Scientist: Our target is the CRISPR system Cms protein Csm2 from Peptoniphilus indolicus, a small helical subunit of an RNA-guided defence complex. What does the site look like?

Colleague: It is a surface built from helices. Tyr7 and Val8 lie at one edge, Leu33 to Arg45 supply a mixed stretch ending in positive charge, and Cys102 to Ala117 add Glu106, Ala110, Tyr111, Lys113 and Tyr114. So it offers greasy patches, aromatic rings and charges of both signs.

Scientist: Here are the starting sequences. The binder is a nanobody, numbered straight along its chain.

Target: MISKLGYVDEAEKIIKNLSERKLLNTNQIRKILSKVSVIYEKAKRKTGNLTEQEKMDLQVLRAHLIYDSGRDEGVRRFVSEAKLVENIKEIGDSREKLLIFCGYMEALVAYHKYYLANKSN
Starting binder: EVQLVESGGGLVQAGGFLRLSCELRGSTVEGYGVAWFRQAPGKEREFVAGMSFNTFYAEFVKGRFTISRDNAKSTVYLQMSSLKPEDTAIYFCARANSPFLSMDPEDYDYWGRGTQVTVSS

This is the structural model for those sequences.
């Protein structure tokens, strides 16, 4: 089981690697987190298993990630290296796993901005 | 409407301790990214620590600082230990409109006035 500290460190490792390979793409990553933010806000107010609407929203997110990966190499690398499609599939109807996924996405995007800012130094 | 009020700064000898507090008036802490930044004279404002789902720490704190919160008091704390002269700065609390944390000061919508921390050798 990935701990809160474990997946935050993993997120940094992934983004640092992409930065070193010059594969960071700033235009699309904020868009991904924006979609996750909407899913998070709905999910945090509820308990129990995911509703059918919440599961549908996850499948829409998955479809957008796959579509954007086909159109942008930076998005493809980010989605693949972070295993986003796989992680979404593993959520199933678990609210706990959905909230952990949201935290993982937050960490990925936070480090993405951090390494971009430091690159300009 | 939303107002952030920092307190707890002061003068302390190297190796000492301080606890900074940030009270969020007109806002909850839960549901928003809240972070501490600092700015030394002549330098850019830099991320220190933040929390949302996750807690994040800048590398330069190296386990010396701990961020925490009290949701009932709408307050975020920064426990600072093993303080060094290079920690001397104005420390600012900031809240984003997003539930997600960022290490980029431009992503924060509300800022406190800051509290001075001075560490003497």
């Amino acid at each position: 089981m990935i701990s809160k500290l474990g997946y935050v460190d993993e997120a940094e490792k992934i983004i640092k690697n992409l930065s070193e390979r010059k594969l960071l793409n700033t235009n699309q990553i904020r868009k991904i987190l924006s979609k996750v933010s909407v899913i998070y806000e709905k999910a945090k107010r509820k308990t129990g298993n995911l509703t059918e609407q919440e599961k549908m929203d996850l499948q829409v997110l998955r479809a957008h990630l796959i579509y954007d990966s086909g159109r942008d190499e930076g998005v493809r690398r980010f989605v693949s290296e972070a295993k986003l499609v796989e992680n979404i599939k593993e959520i199933g109807d678990s609210r706990e796993k959905l909230l952990i996924f949201c935290g993982y996405m937050e960490a990925l995007v936070a480090y993405h901005k951090y390494y971009l800012a430091n690159k300009s130094n | 409407e939303v107002q952030l009020v920092e307190s707890g700064g002061g003068l302390v000898q190297a190796g000492g301790f301080l606890r900074l507090s940030c009270e969020l008036r007109g806002s909850t802490v839960e549901g928003y990214g809240v972070a501490w930044f600092r700015q030394a004279p002549g330098k850019e404002r830099e991320f220190v620590a933040g929390m949302s789902f996750n807690t994040f720490y800048a590398e330069f704190v190296k386990g010396r600082f701990t961020i925490s919160r009290d949701n009932a008091k709408s307050t975020v704390y920064l426990q600072m230990s093993s303080l060094k002269p290079e920690d001397t700065a104005i420390y600012f609390c900031a809240r984003a409109n997003s539930p997600f944390l960022s290490m980029d000061p431009e992503d924060y919508d509300y800022w406190g006035r800051g509290t001075q921390v001075t560490v003497s050798s």

Colleague: Keep in mind that every structure and every binding outcome we discuss is a calculation; no experiment stands behind any of them. For the starting binder, the model finds no placement it trusts.

Scientist: Claim: the aspartate 104 to isoleucine mutant is a better binder than the parent, here the starting design. Agree or disagree?

Colleague: Agree, it is predicted to bind better, and it becomes the parent. Position 104 is in CDR3, the third binding loop. The old Asp104 has no reliable contacts to compare, but Ile104 rests against the target's Lys113 and Tyr114. Probably a greasy side chain suits Tyr114 better than a charged one.

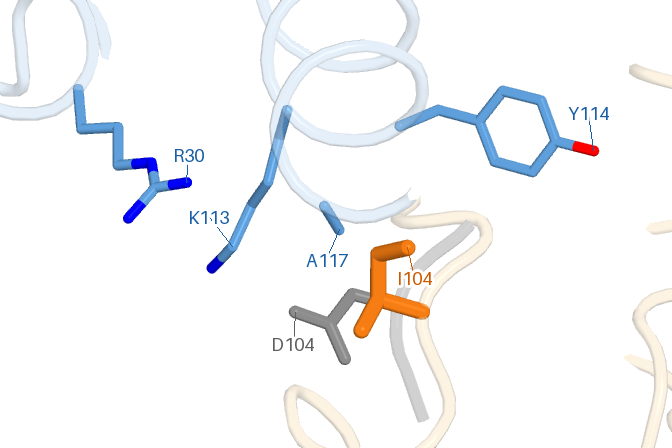
Aspartate 104 (gray) to isoleucine (orange), with target residues Arg30, Lys113, Tyr114 and Ala117 in blue. Only one of the repeated predictions is pictured each time, with dashes for its possible hydrogen bonds; the text goes by what most predictions agree on, which may be fewer bonds.

Scientist: Does methionine 103 to lysine, next door in CDR3, hurt the binder's binding?

Colleague: Yes, the prediction is far weaker binding, so the parent stays. Its Met103 nestles against the target's Ala110, Tyr111 and Tyr114. With Lys103 the model loses any trustworthy placement. A likely reason is that a charged side chain is a poor match for that largely nonpolar, aromatic patch.

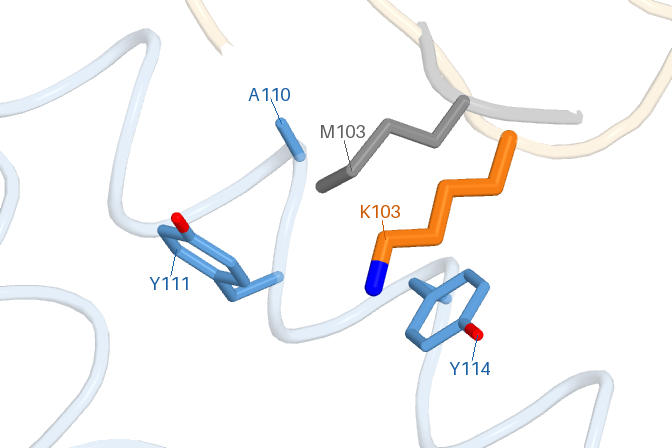
Methionine 103 to lysine, laid onto the earlier design's pose, with target residues Ala110, Tyr111 and Tyr114.

Scientist: Would a double mutant, phenylalanine 100 to serine plus leucine 101 to valine, help or hurt the interaction with the target?

Colleague: Hurt, by the prediction, and we keep the parent. There, Phe100 of CDR3 packs among the target's Leu33, Val36, Ser37, Tyr40 and Glu106, while Leu101 hydrogen-bonds to Glu106 through its backbone. The mutant has no dependable pose. Small, polar serine probably cannot replace phenylalanine's greasy surface, but the two mutations came together, so their shares are unknown.

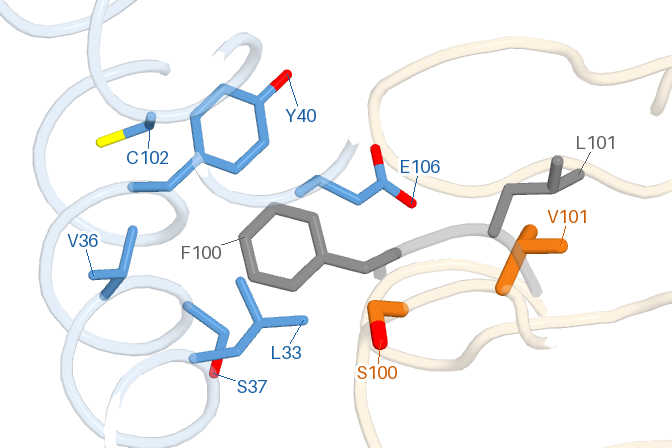
Phenylalanine 100 to serine and leucine 101 to valine, with target residues Leu33, Val36, Ser37, Tyr40, Cys102 and Glu106.

Scientist: Statement: asparagine 54 to leucine, in CDR2, would impair recognition of the target. True?

Colleague: True, recognition is predicted to be far poorer, and the parent is retained. Asn54's side chain hydrogen-bonds to the target's Tyr7 and Glu106 and to the backbone of Gly103, and it also touches Tyr7 and Val8. Leucine cannot form those hydrogen bonds, which plausibly explains why the model no longer finds a firm placement.

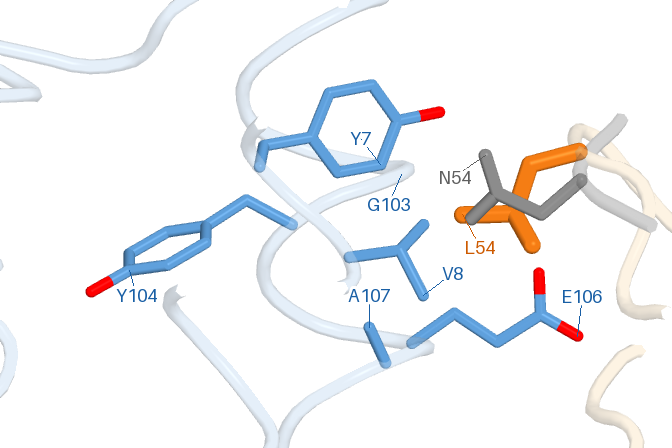
Asparagine 54 to leucine, with target residues Tyr7, Val8, Gly103, Tyr104, Glu106 and Ala107.

Scientist: What does asparagine 54 to lysine, together with methionine 103 to tyrosine, do to the strength of the complex?

Colleague: It weakens it greatly, according to the model; the parent is unchanged. The double mutant puts at risk both Asn54's hydrogen bonds and Met103's packing on Ala110, Tyr111 and Tyr114, and its pose is unreliable. Lysine is longer than asparagine and charged, so it may fit badly, but nothing here separates its effect from tyrosine's.

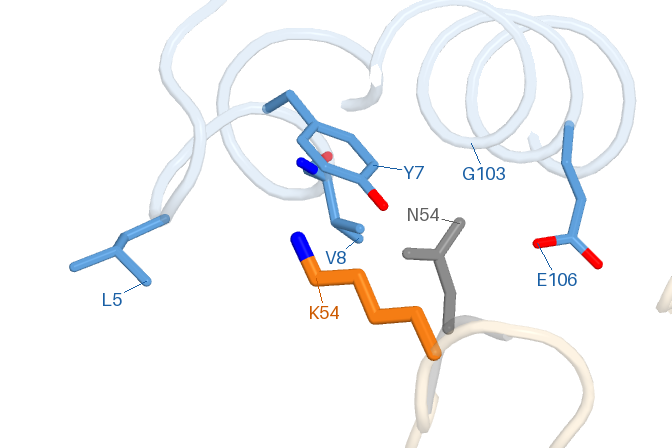
Asparagine 54 to lysine and methionine 103 to tyrosine, laid onto the earlier design's pose, with target residues Leu5, Tyr7, Val8, Gly103 and Glu106.

Scientist: Claim: the asparagine 54 to isoleucine mutant is a better binder than the parent. Agree or disagree?

Colleague: Disagree; it is predicted to bind far worse, and the parent stands. Isoleucine, like leucine, has no polar group to offer Tyr7, Glu106 or the Gly103 backbone. That loss is the likeliest reason the expected pose dissolves.

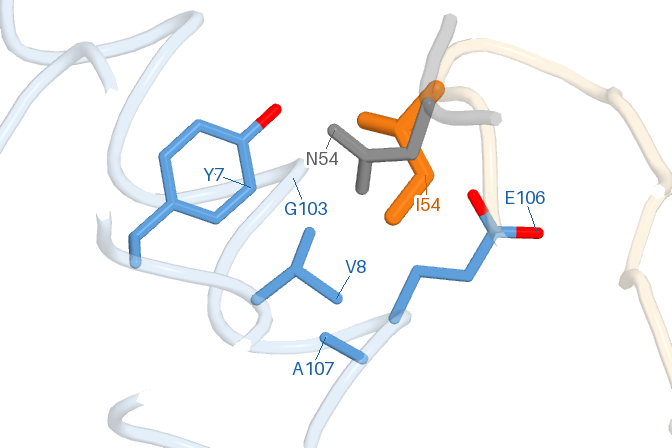
Asparagine 54 to isoleucine, with target residues Tyr7, Val8, Gly103, Glu106 and Ala107.

Scientist: Does asparagine 54 to tyrosine, paired with isoleucine 104 to glutamate, hurt the binder's binding?

Colleague: No, predicted binding is essentially unchanged, though without a gain the parent is kept. The model moves the binder elsewhere: Tyr54 now packs on the target's Ala63, and Glu104 makes only a faint contact with Gln53. Asn54's hydrogen bonds and Ile104's packing on Lys113 and Tyr114 are gone. The score-free reading is simple: this says little about either mutation at the original site.

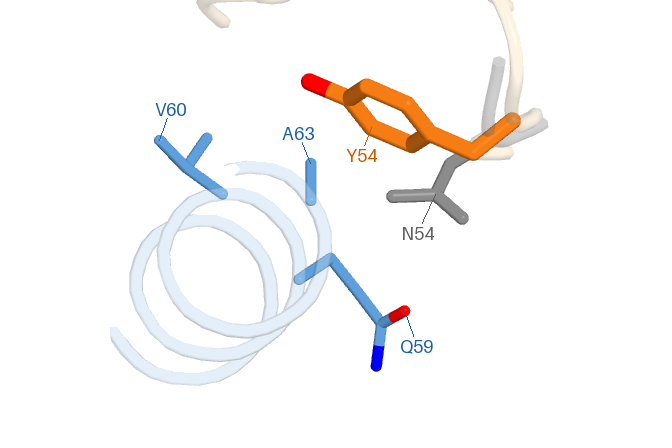
Asparagine 54 to tyrosine and isoleucine 104 to glutamate, the old binder laid onto the new pose, with target residues Gln59, Val60 and Ala63.

Scientist: Would asparagine 54 to histidine help or hurt the interaction with the target?

Colleague: Hurt, and badly, in the prediction; the parent remains. Histidine can hydrogen-bond, yet the model loses confidence in the pose. So polarity alone seems insufficient; histidine's larger ring may not fit where asparagine meets Tyr7, Gly103 and Glu106.

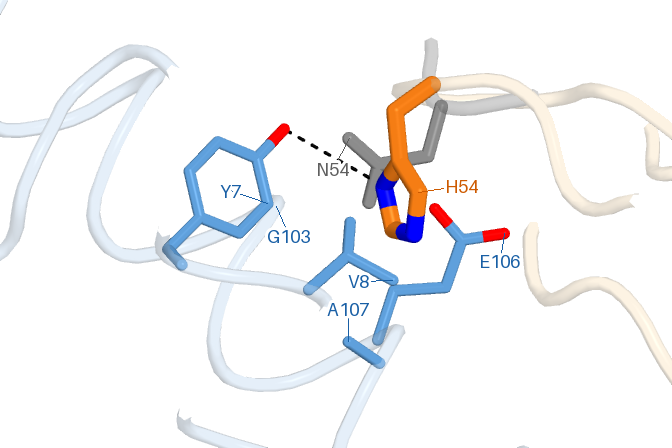
Asparagine 54 to histidine, with target residues Tyr7, Val8, Gly103, Glu106 and Ala107.

Scientist: Statement: glycine 31 to lysine in CDR1, with phenylalanine 56 to threonine in CDR2, would impair recognition of the target. True?

Colleague: True, the model expects much poorer recognition, and the parent carries on. Gly31 only grazes the target's Glu41 and Lys44, whereas Phe56 packs on Val8, Glu106, Ala107 and Tyr111. No firm pose survives. Threonine offers less greasy surface, and Lys31 could repel Lys44, but the pair cannot be untangled here.

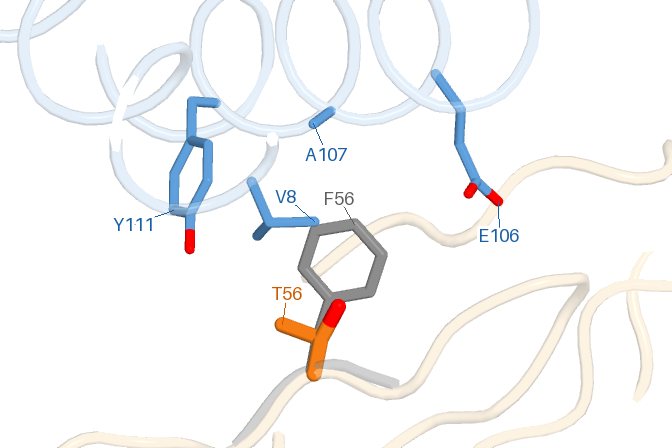
The phenylalanine 56 to threonine part of the double mutant with glycine 31 to lysine, laid onto the earlier design's pose, with target residues Val8, Glu106, Ala107 and Tyr111.

Scientist: What does glycine 31 to aspartate do to the strength of the complex?

Colleague: It strengthens it greatly, by prediction, and this mutant becomes the parent. Glycine has no side chain to use, while Asp31 forms a salt bridge with the target's Lys44. Opposite charges meeting there is the natural explanation.

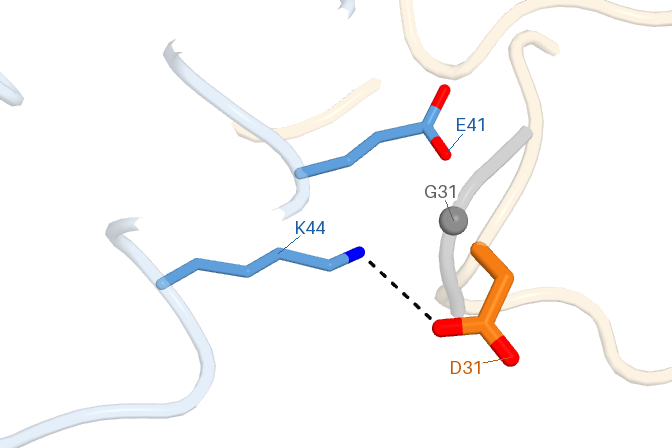
Glycine 31 to aspartate, with target residues Glu41 and Lys44.

Scientist: Claim: the phenylalanine 56 to tryptophan mutant is a better binder than the parent. Agree or disagree?

Colleague: Disagree; it is predicted to bind far worse, so the parent holds. Phe56 packs on Val8, Glu106, Ala107 and Tyr111, and the tryptophan version has no credible placement. Since tryptophan is also aromatic and greasy, its extra size is the likelier problem.

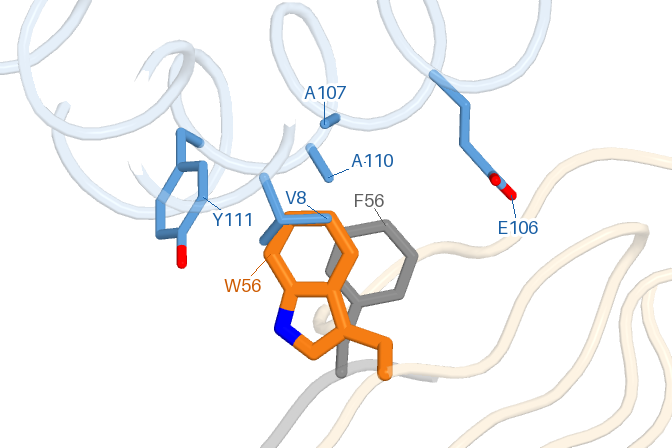
Phenylalanine 56 to tryptophan, with target residues Val8, Glu106, Ala107, Ala110 and Tyr111.

Scientist: Does phenylalanine 56 to valine hurt the binder's binding?

Colleague: Yes, severely, in the model's view, and the parent is not replaced. Valine is greasy but much smaller, so it probably cannot cover the same Val8, Ala107 and Tyr111 surface. Again the pose cannot be trusted.

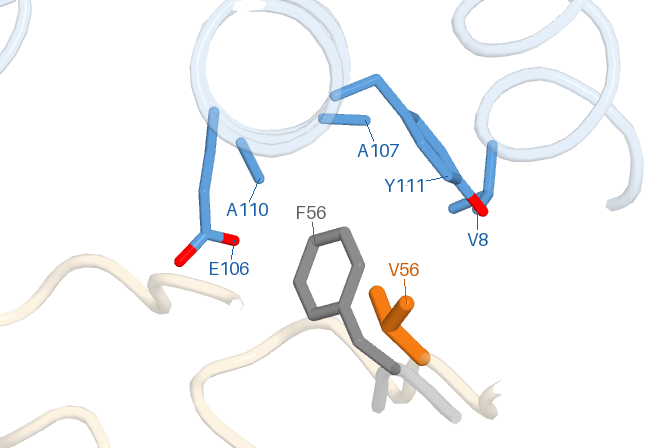
Phenylalanine 56 to valine, with target residues Val8, Glu106, Ala107, Ala110 and Tyr111.

Scientist: Would serine 52 to glycine in CDR2, combined with methionine 103 to phenylalanine, help or hurt the interaction with the target?

Colleague: Help, the prediction says, and the double mutant is the new parent. Ser52 gives up a hydrogen bond to Glu106, leaving Gly52 a slight contact. Phe103 keeps Tyr111 and Tyr114 and adds Ala110. Elsewhere, Asp31 also reaches the target's Arg45, Phe53 and Asn54 gain backbone hydrogen bonds to Glu106, and the binder's Glu59 no longer sits near the target's Glu12, a like charge. An aromatic ring plausibly suits the tyrosines, but credit cannot be divided.

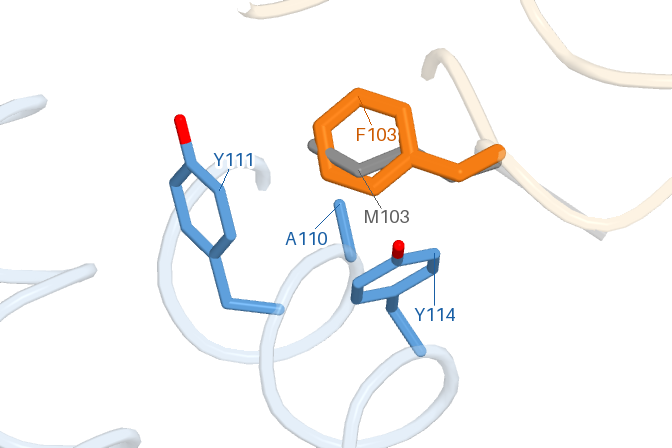
The methionine 103 to phenylalanine part of the double mutant with serine 52 to glycine, with target residues Ala110, Tyr111 and Tyr114.

Scientist: Statement: phenylalanine 103 to tryptophan would impair recognition of the target. True?

Colleague: True, recognition is predicted to fall sharply, and the parent stays. Yet Trp103 still packs on Ala110, Tyr111 and Tyr114. The one listed loss is Phe56's contact with Val8. Tryptophan's bulk may disturb the fit, but these contacts don't really account for so large a drop.

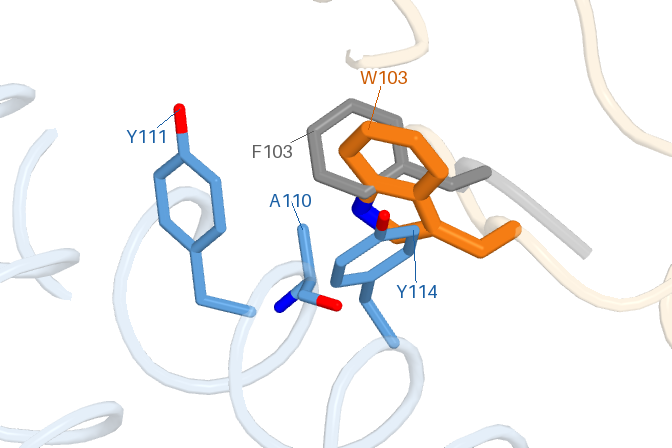
Phenylalanine 103 to tryptophan, with target residues Ala110, Tyr111 and Tyr114.

Scientist: What does phenylalanine 100 to leucine do to the strength of the complex?

Colleague: It weakens it greatly, as modelled, so the parent persists. Leucine is greasy too, but it lacks the aromatic ring that Phe100 sets among Leu33, Val36, Ser37, Tyr40 and Glu106. That ring seems to matter, since the pose becomes uncertain without it.

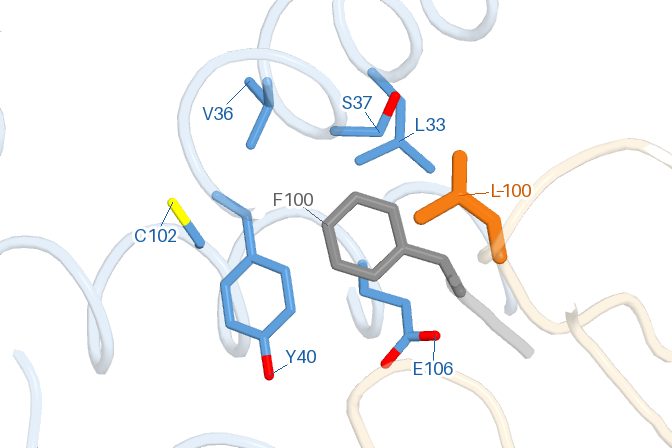
Phenylalanine 100 to leucine, with target residues Leu33, Val36, Ser37, Tyr40, Cys102 and Glu106.

Scientist: Claim: the double mutant with phenylalanine 53 to valine and leucine 101 to alanine is a better binder than the parent. Agree or disagree?

Colleague: Agree, it is predicted to bind better, and it takes over as the parent. Val53 drops Phe53's contact with Leu99 but still packs on Tyr40 and Gly103, now touching Glu106 as well. Both positions keep their backbone hydrogen bonds to Glu106, and Glu30's backbone gains one to Lys44. Perhaps smaller side chains suffice here, though the two effects can't be separated.

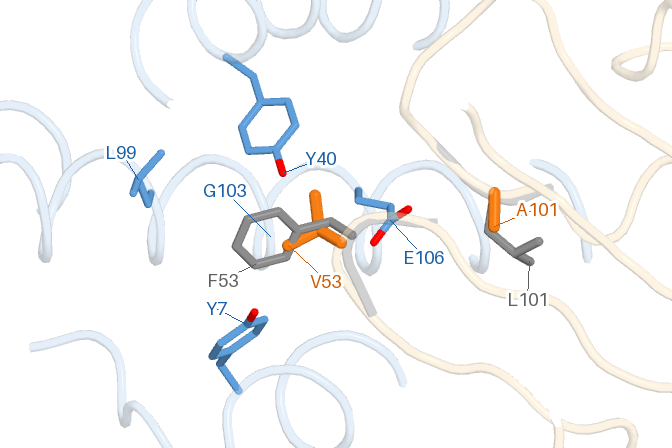
Phenylalanine 53 to valine and leucine 101 to alanine, with target residues Tyr7, Tyr40, Leu99, Gly103 and Glu106.

Scientist: Does glycine 52 to lysine hurt the binder's binding?

Colleague: Yes, the predicted loss is large, and the parent is kept. Gly52 barely meets Glu106. Lysine might have paired with that acid, but the model finds no convincing pose; its length may simply be too much for this spot.

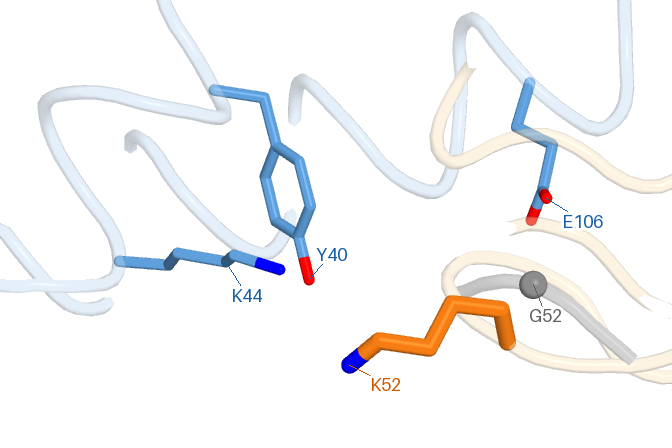
Glycine 52 to lysine, laid onto the earlier design's pose, with target residues Tyr40, Lys44 and Glu106.

Scientist: Would phenylalanine 56 to threonine, this time alone, help or hurt the interaction with the target?

Colleague: Hurt, very much so by prediction, and the parent is unchanged. Instead of packing on Val8, Glu106, Ala107 and Tyr111, Thr56 hydrogen-bonds to the target's Gln53 in a different pose. Small, polar threonine probably cannot hold the original greasy contact.

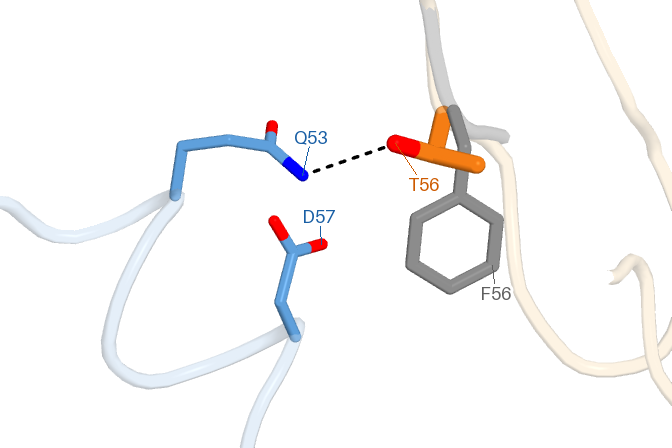
Phenylalanine 56 to threonine, the old binder laid onto the new pose, with target residues Gln53 and Asp57.

Scientist: Which design is the overall best, then?

Colleague: The double mutant with Val53 and Ala101, which also carries Asp31, Gly52, Phe103 and Ile104. It is predicted to bind far better than the starting design, and its modelled interface is confident.

Final binder: EVQLVESGGGLVQAGGFLRLSCELRGSTVEDYGVAWFRQAPGKEREFVAGMGVNTFYAEFVKGRFTISRDNAKSTVYLQMSSLKPEDTAIYFCARANSPFASFIPEDYDYWGRGTQVTVSS

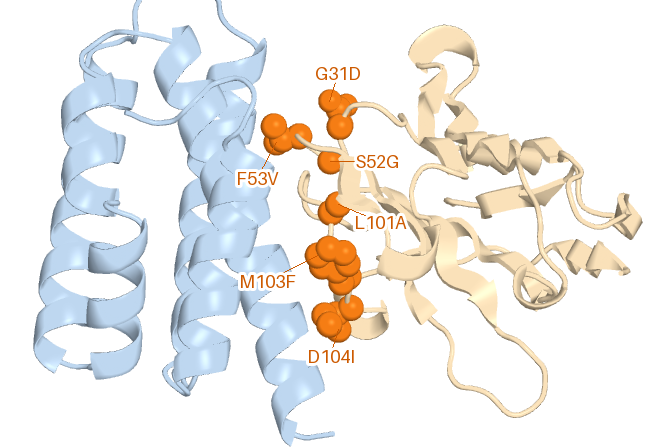
The whole final complex, target pale blue and binder pale orange, with the side chains that differ from the start as orange spheres.

Scientist: What does this target want from a binder?

Colleague: The predictions favor phenylalanine at 56 and 100, set against the target's greasy and aromatic surface. At 56, tryptophan, valine and threonine each fail alone; at 100, leucine does. They favor asparagine at 54, bonding to Tyr7, Glu106 and the Gly103 backbone; leucine, isoleucine and histidine all do far worse.

At 31, favor an acid to meet Lys44. Lysine there looks unwise, though it was tried only alongside a damaging change at 56. At 103, favor a greasy side chain that fits Ala110, Tyr111 and Tyr114: methionine serves, phenylalanine comes with a gain shared with Gly52, and lysine and tryptophan are best avoided. Isoleucine at 104 beats aspartate.

Keep 52 small and avoid lysine there. Valine at 53 and alanine at 101 work as a pair, with their backbones bonding to Glu106, but their separate merits are unknown. Finally, leave Pro99 on Ser37, Tyr40 and Glu41, and Asp107 in its salt bridge with Lys113; neither was varied, so their importance is only suggested by the modelled contacts.